The chemical problem at this site on class IV adenylate cyclase was its mixed surface. Charged groups, which are costly to strip of water, sat among aromatic rings, aliphatic side chains and exposed backbone, and an antibody Fv had to accommodate them all across helices, strands and loops.

Target sequence: MQYEVEQKYAVPDRVMLELQLDKLGIVWGETVQQRDAYYNHPARDFAQTDEAIRIRTSAGKHCITYKGPRIDQTTKTRQEIELPLGPPATSDAAEQLLAALGFTYVAVVEKTRRTGTLPWQNQPLTIAIDEVAGLGTYIEIELMASEESLSVAQDVVQQVASKLQLQGSIRVGYLDLLLSDSHPQ

Starting Fv: VH: EVQLVQSGAEVKKPGSSVKVSCKASGGTFSNYAYSWVRQAPGQGLEWMGGITVPYGTANYAQKFQGRVTITADESTSTAYMELSSLRSEDTAVYYCARDSIKVSGGSYLAVSWGQGTLVTVSS VL: NFMLTQPHSVSESPGKTVTISCTRSSGNINLNFVYWYQQRPGSAPTTVIYRNNKRPSGVPDRFSGSIDSSSNSASLTISGLKTEDEADYYCQSGDFKIETSVFGGGTKLTVL

Backbone model:
Amino acid sequence: MQYEVEQKYAVPDRVMLELQLDKLGIVWGETVQQRDAYYNHPARDFAQTDEAIRIRTSAGKHCITYKGPRIDQTTKTRQEIELPLGPPATSDAAEQLLAALGFTYVAVVEKTRRTGTLPWQNQPLTIAIDEVAGLGTYIEIELMASEESLSVAQDVVQQVASKLQLQGSIRVGYLDLLLSDSHPQ
Amino acid sequence: EVQLVQSGAEVKKPGSSVKVSCKASGGTFSNYAYSWVRQAPGQGLEWMGGITVPYGTANYAQKFQGRVTITADESTSTAYMELSSLRSEDTAVYYCARDSIKVSGGSYLAVSWGQGTLVTVSS
Amino acid sequence: NFMLTQPHSVSESPGKTVTISCTRSSGNINLNFVYWYQQRPGSAPTTVIYRNNKRPSGVPDRFSGSIDSSSNSASLTISGLKTEDEADYYCQSGDFKIETSVFGGGTKLTVL
Repeated sequence: MQYEVEQKYAVPDRVMLELQLDKLGIVWGETVQQRDAYYNHPARDFAQTDEAIRIRTSAGKHCITYKGPRIDQTTKTRQEIELPLGPPATSDAAEQLLAALGFTYVAVVEKTRRTGTLPWQNQPLTIAIDEVAGLGTYIEIELMASEESLSVAQDVVQQVASKLQLQGSIRVGYLDLLLSDSHPQ
Repeated sequence: EVQLVQSGAEVKKPGSSVKVSCKASGGTFSNYAYSWVRQAPGQGLEWMGGITVPYGTANYAQKFQGRVTITADESTSTAYMELSSLRSEDTAVYYCARDSIKVSGGSYLAVSWGQGTLVTVSS
Repeated sequence: NFMLTQPHSVSESPGKTVTISCTRSSGNINLNFVYWYQQRPGSAPTTVIYRNNKRPSGVPDRFSGSIDSSSNSASLTISGLKTEDEADYYCQSGDFKIETSVFGGGTKLTVL
């Protein structure tokens, strides 16, 4: 079974980070805008069960994604079911389906994502730099791993994070960051 | 706790314009959306529009489209609402408001309220 | 666009429970947040419910909010009514896709 080993960090200086990545030999891919609308289940609170459902619009394409609870606290392993919506499907139709099933709106996460591949010790790491509306700039460092290579992959991701002088890994998604309250007084 | 402090009361003549300010203090300005809401004497609350500061975009209620301009100045942590072509019916208290959560796109809702600014339009 | 309809007034005795409804005319109530505001005469509004059913700090737990998808409505419930609860109450909701917002007409609560 393949696992995605991922770490996320806040990026206070994107220009400096990108220069560091360029020196390390990153090969940049496309920059895309993504709009993720999240919903909560009518019978179970996804914030409590560590689940998510979203409708993503990216580069004019739509998909519905379910994310199951994390299975292991030391890895970012979770079931992910993605249903691409082909033309002529719209995000409105998918939203109406969820509404009819009783799902309730939670939030929209909007971001501009630049991806790249960083060759590191002959392993191609995936790098994403996100400008997230309402939150700021983040980097995600990802490496695919088998169950047998999971700890090695975690070490590799940590080595790259240390090389880039990244500290304070963030273990929650952007939805959770948007919903973190500065409790009204 | 964020505090929203608005500019003082104004008396205006019909046909003129007014610009009301809303300064945010005690919290971050730039990650939020700000709403402008008015209340004519004896009437209910009426949403005029708002600005989503991270996007720099403003949205307006259809009733005010073309007469209202909402802006933000991040360097002074201040949102503004300008209403032009004033009529006597525009006499109202004008409120700014902000949500407690960071911008999630398109929701102009309120947890923090400014104190209100009375605008009187009379000849 | 859509409207939010509230009763014009409600009244109830101290210690009792009152429910104020907020019915959405089009679109789905459950696809957008509903907030509730209290306004006493001469004062700015204050928020008593945000994100459908959450209370800001300092709001007593006798205030609660709920959503009913089948009737396309939201409700503010105030139990253990006190004379200080006498105020105007407004609901607000929006449409996150077109980035608009609408207030209900308001409800005057009288505590007899």

All structures and binding outcomes here were computed, not measured. H: and L: mark the binder's heavy and light chains, and unprefixed residues belong to the target. Numbering is sequential along each chain rather than following an antibody scheme. Each candidate was made from and compared with the working design, meaning the best one so far, which initially was the starting Fv.

With L:L31H, the binder's engagement with the target was predicted to be severely impaired. The CDR-L1 leucine had nestled against Y39, E95 and A99, where a strand met a helix, and the histidine variant could not be placed reliably. A flat, polar imidazole was probably a poor replacement for a branched hydrocarbon there. The leucine stayed.

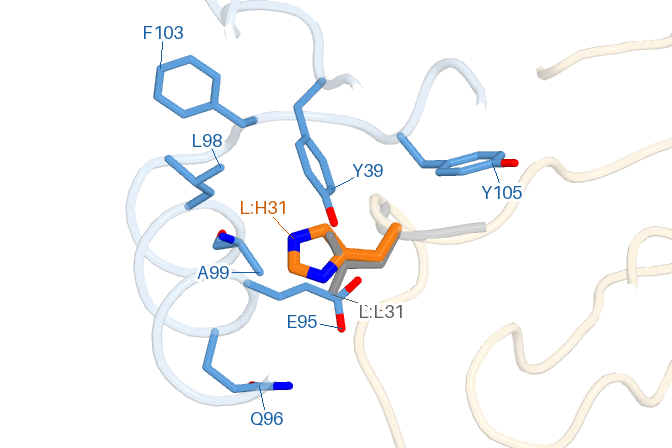
L:L31H laid onto the earlier pose near Y39, E95 and A99, with the old side chain gray, the new one orange and target residues blue. Here and below, any dashes link polar atoms that lie close in one sampled model; a bond that most other predictions lack is treated as absent in the text.

Our calculations indicated that H:K102D strongly disfavored complex formation, and it was dropped. This CDR-H3 lysine had only grazed G134, L135, L177, L178 and S180, yet aspartate left no dependable binding mode. Those light contacts hardly explained so large a loss, though a shorter, negative side chain may have been unwelcome on a partly acidic surface.

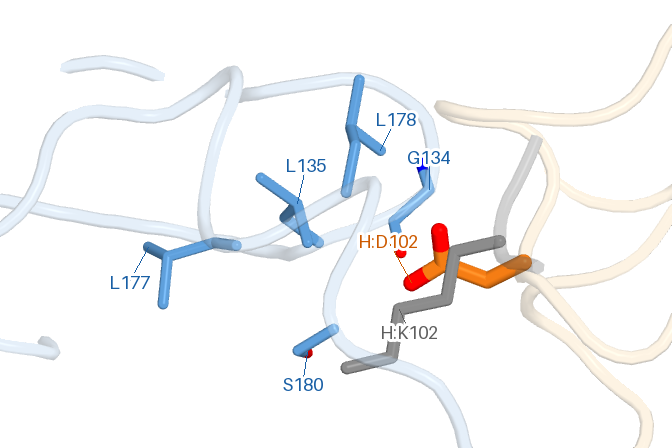
H:K102D laid onto the earlier pose beside G134, L135, L177, L178 and S180.

Per the model, L:K97S probably impaired recognition of the target severely. The CDR-L3 lysine had formed salt bridges with D92 and E95 on the helix. Serine has neither the charge nor the reach to replace them, which plausibly explained why this candidate's orientation became uncertain. The lysine was retained.

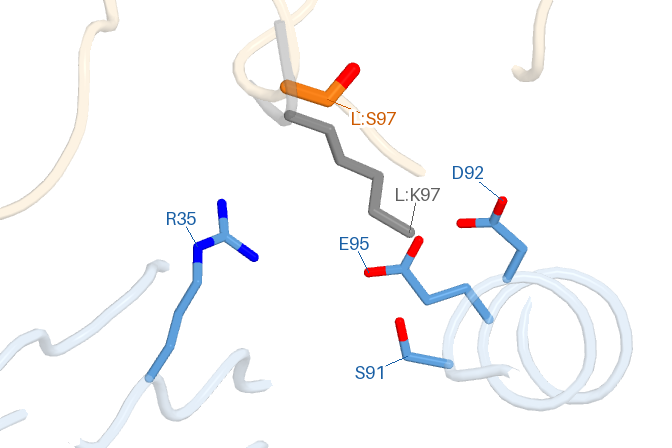
L:K97S with target residues R35, S91, D92 and E95.

When the binder took on L:N28D, its predicted engagement fell sharply, so the working design stood. The CDR-L1 asparagine had hydrogen-bonded to Q96 and rested against A99, whereas aspartate gave no trustworthy complex. The two are nearly the same size, which pointed to the lost hydrogen-bond donor or to the new negative charge near an acidic helix.

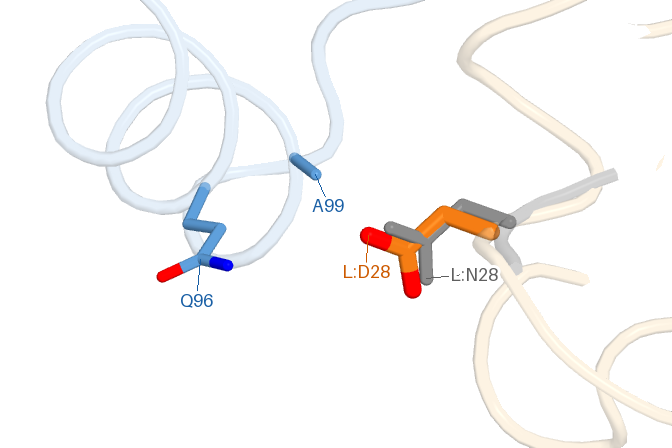
L:N28D with target residues Q96 and A99.

The calculations indicated that L:K97T heavily disfavored complex formation, and it too was discarded. No reliable arrangement replaced the one in which lysine paired with D92 and E95. Threonine's extra methyl offered no rescue relative to serine, supporting the inference that this position needed a long, cationic side chain.

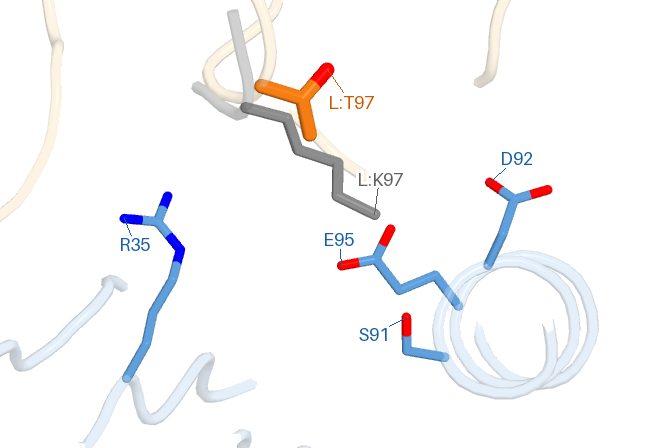
L:K97T with target residues R35, S91, D92 and E95.

Per the model, H:V111M probably left recognition intact. The CDR-H3 valine had leaned on P184 near the target's C-terminus, while methionine found no consistent partner. Elsewhere, L:R51 gained a hydrogen bond to the L179 backbone and L:N28 lost its contact with A99. These changes may have offset each other, and the valine was kept.

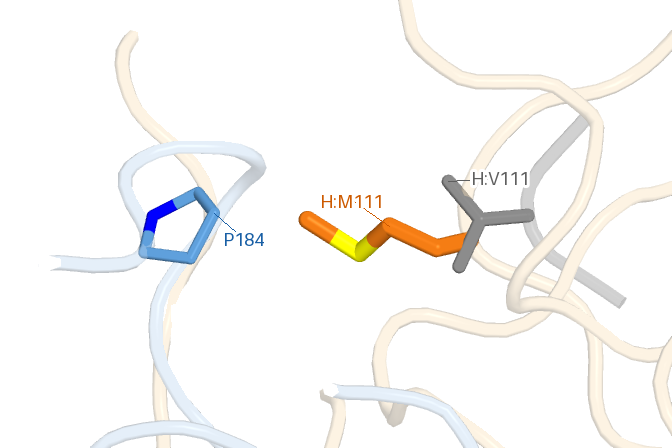
H:V111M with target residue P184.

With L:N32D in the binder, engagement was expected to be impaired, and the substitution was left behind. This CDR-L1 asparagine had merely brushed Y105, but the variant's placement was unreliable. The contacts offered little explanation, although added negative charge was again a possible cause.

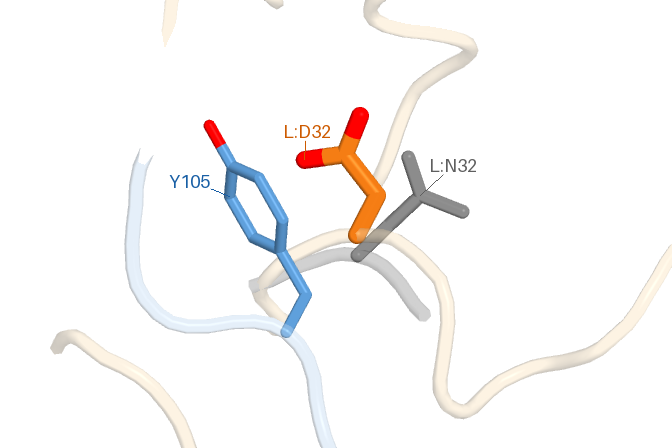
L:N32D with target residue Y105.

Our calculations indicated that H:Y55Q was roughly neutral toward complex formation. The CDR-H2 tyrosine had hydrogen-bonded to E110 and lain against A133, and glutamine only skimmed both. H:S104 picked up contact with L178, while L:N28 lost its hydrogen bond to Q96. The tyrosine's interactions thus looked replaceable, but the candidate was not carried forward.

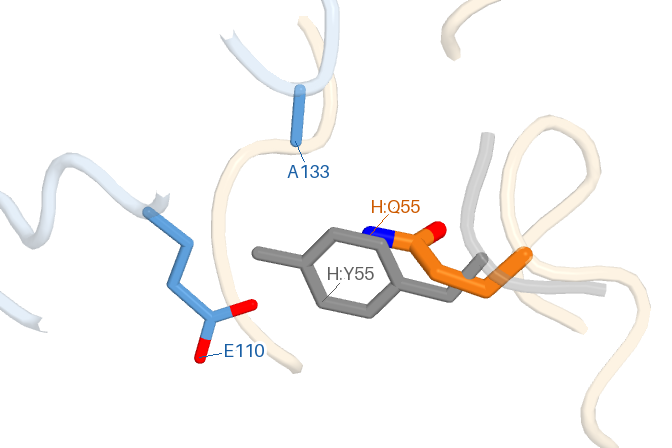
H:Y55Q with target residues E110 and A133.

According to the model, L:R51P probably did major damage to recognition, so it was rejected. The CDR-L2 arginine had made only glancing contact with L179, yet proline left the complex poorly defined. Proline removes the charge and the backbone NH and restricts the chain, so altered electrostatics or loop shape may have mattered more than that contact.

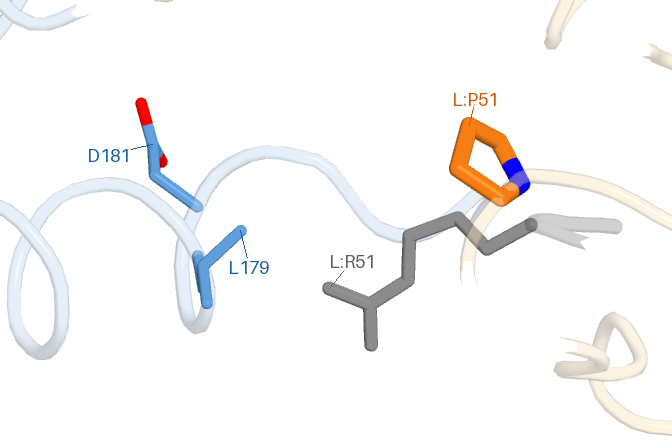
L:R51P with target residues L179 and D181.

Once the binder carried L:L31G, its modelled engagement was greatly impaired. Glycine left nothing to fill the space beside Y39, E95 and A99, and no convincing pose emerged. Together with the histidine result, this suggested a need for well-fitted nonpolar bulk, and the leucine remained.

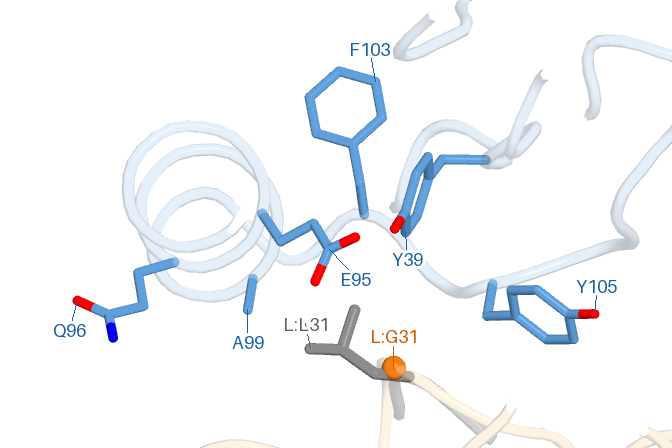
L:L31G with target residues Y39, E95, A99 and Y105.

By our calculations, H:V111Y neither favored nor disfavored complex formation appreciably. Like methionine, tyrosine gave up the valine's contact with P184 and made no lasting one of its own. That contact apparently contributed little, and the working design was unchanged.

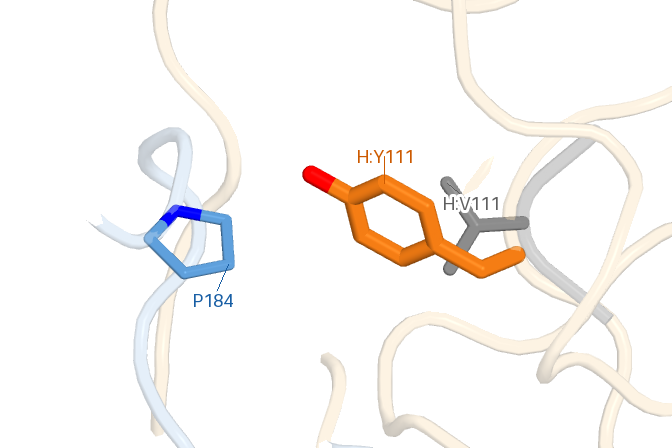
H:V111Y with target residue P184.

Per the model, L:F96R probably enhanced recognition greatly, and this candidate became the working design. The CDR-L3 phenylalanine had sat against Y105 and V108. Arginine kept the Y105 contact and added a salt bridge to E95, despite approaching the like-charged R35. Its ability to lie along a ring while pairing with a carboxylate likely outweighed that repulsion.

The pose also shifted, so the gain may not have been purely local. H:V2 met Q185, H:V103 met L179, and H:K102 hydrogen-bonded to the G134 backbone. Meanwhile, H:N31 left G134, and H:Y55 let go of E110 and A133.

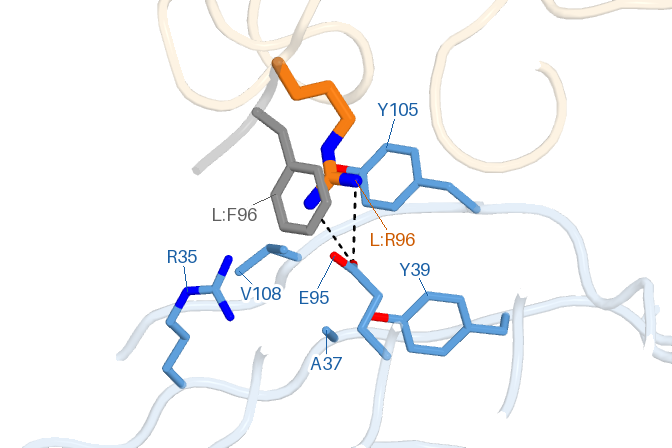
L:F96R with target residues R35, E95, Y105 and V108.

When this new working design took on H:R98H, its engagement was predicted to be preserved. The CDR-H3 arginine had hydrogen-bonded to the Q185 backbone. Histidine made no persistent contact, and H:V2 also parted from Q185. Chain ends are often mobile, which may have made these interactions cheap to lose. The substitution was not adopted.

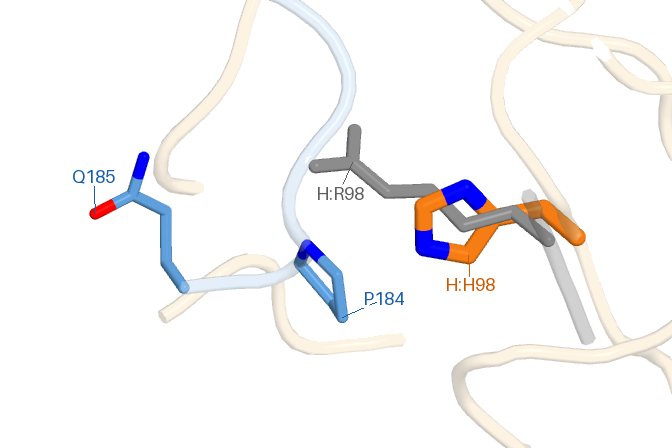
H:R98H with target residues P184 and Q185.

Our calculations indicated that L:F33P favored complex formation, and it joined L:F96R in the working design. The CDR-L1 phenylalanine had contacted Y105 and V106, while proline kept only Y105. The pose moved again: H:N31 returned to G134, H:Y55 regained its hydrogen bond to E110, and H:Y32 formed one with D181. H:V2 left Q185, and H:K102 lost its hydrogen bond to the G134 backbone and its salt bridge with D181. The compact, rigid ring perhaps steadied the loop or let the Fv seat better.

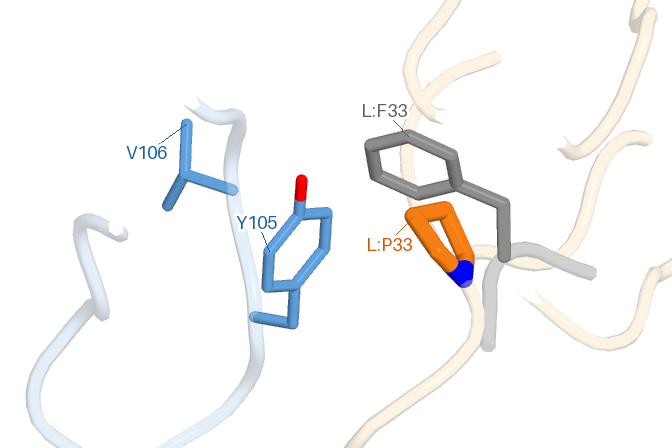
L:F33P with target residues Y105 and V106.

In the model's assessment, H:S100N probably left recognition as it was. The CDR-H3 serine had lain at the fringe of L178, L179 and D181, and asparagine stayed just as marginal to L178 and D181. Exchanging small polar groups seemed to add nothing, and serine stayed.

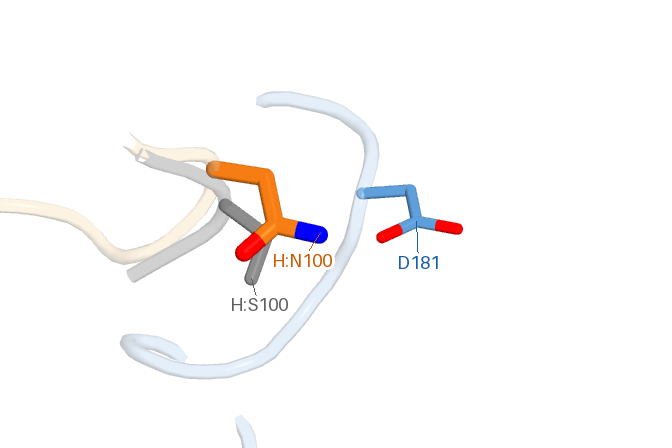
H:S100N with target residue D181.

With H:V103L, the binder was expected to engage the target about as well as before. Leucine turned this CDR-H3 position's faint contact with A133 and G134 into closer packing, and H:K102 settled against L135. However, H:N31 lost G134 and H:Y55 lost its hydrogen bond to E110. The trade appeared even, and valine was retained.

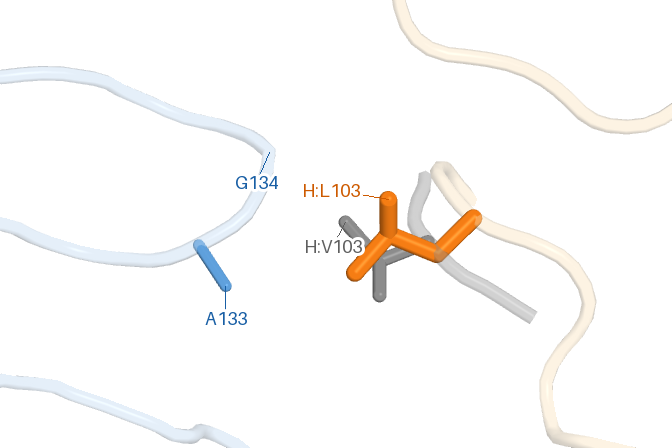
H:V103L with target residues A133 and G134.

The calculations indicated that H:S100I was about neutral toward complex formation, so it was not kept. Isoleucine pressed against D181, which serine had scarcely reached, but H:Y32 lost its hydrogen bond to that residue. Setting hydrocarbon beside a carboxylate at the expense of a polar partner presumably brought no net benefit.

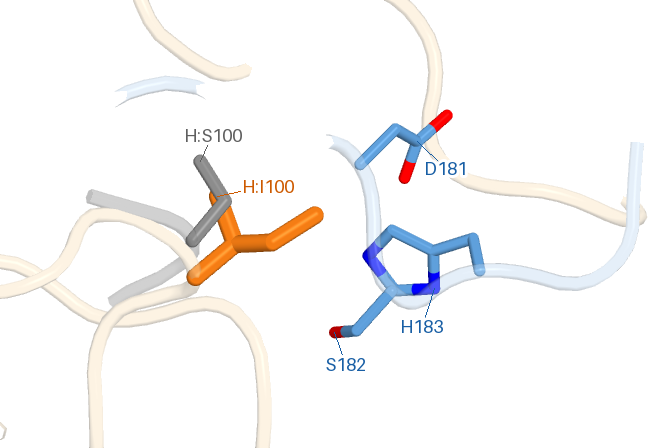
H:S100I with target residues D181, S182 and H183.

The best design overall carried L:F33P/L:F96R, ranked far above the start and had a confidently predicted interface.

Its sequence was: VH: EVQLVQSGAEVKKPGSSVKVSCKASGGTFSNYAYSWVRQAPGQGLEWMGGITVPYGTANYAQKFQGRVTITADESTSTAYMELSSLRSEDTAVYYCARDSIKVSGGSYLAVSWGQGTLVTVSS VL: NFMLTQPHSVSESPGKTVTISCTRSSGNINLNPVYWYQQRPGSAPTTVIYRNNKRPSGVPDRFSGSIDSSSNSASLTISGLKTEDEADYYCQSGDRKIETSVFGGGTKLTVL

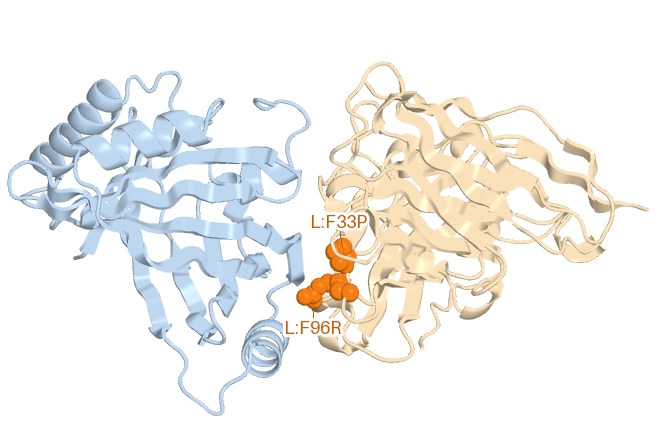
The whole final complex, with the target pale blue, the binder pale orange and the L:P33 and L:R96 side chains as orange spheres.

For this target, the predictions favored long, positive side chains in CDR-L3 facing the acidic helix. In the final model, L:K97 paired with D92, and L:R96 paired with E95 while lying against Y105. In CDR-L1 they favored nonpolar bulk at L:L31, neutral amides at L:N28 and L:N32, and compact L:P33 over phenylalanine, a comparison made only with L:R96 present. L:N30 hydrogen-bonded to the backbone of A99, F103 and Y105, though it was never varied.

Near the target's C-terminal helix, the predictions favored keeping H:K102 and L:R51, however slight their starting contacts looked. The lysine ended up hydrogen-bonded to the backbone of L177, L178 and S180, and the arginine rested against L179. H:Y55, H:R98, H:S100, H:V103 and H:V111 tolerated the substitutions tried without clear gain. The changes to avoid, by these predictions, were aspartate at L:N28, L:N32 or H:K102, short hydroxyl side chains at L:K97, histidine or glycine at L:L31, and proline at L:R51.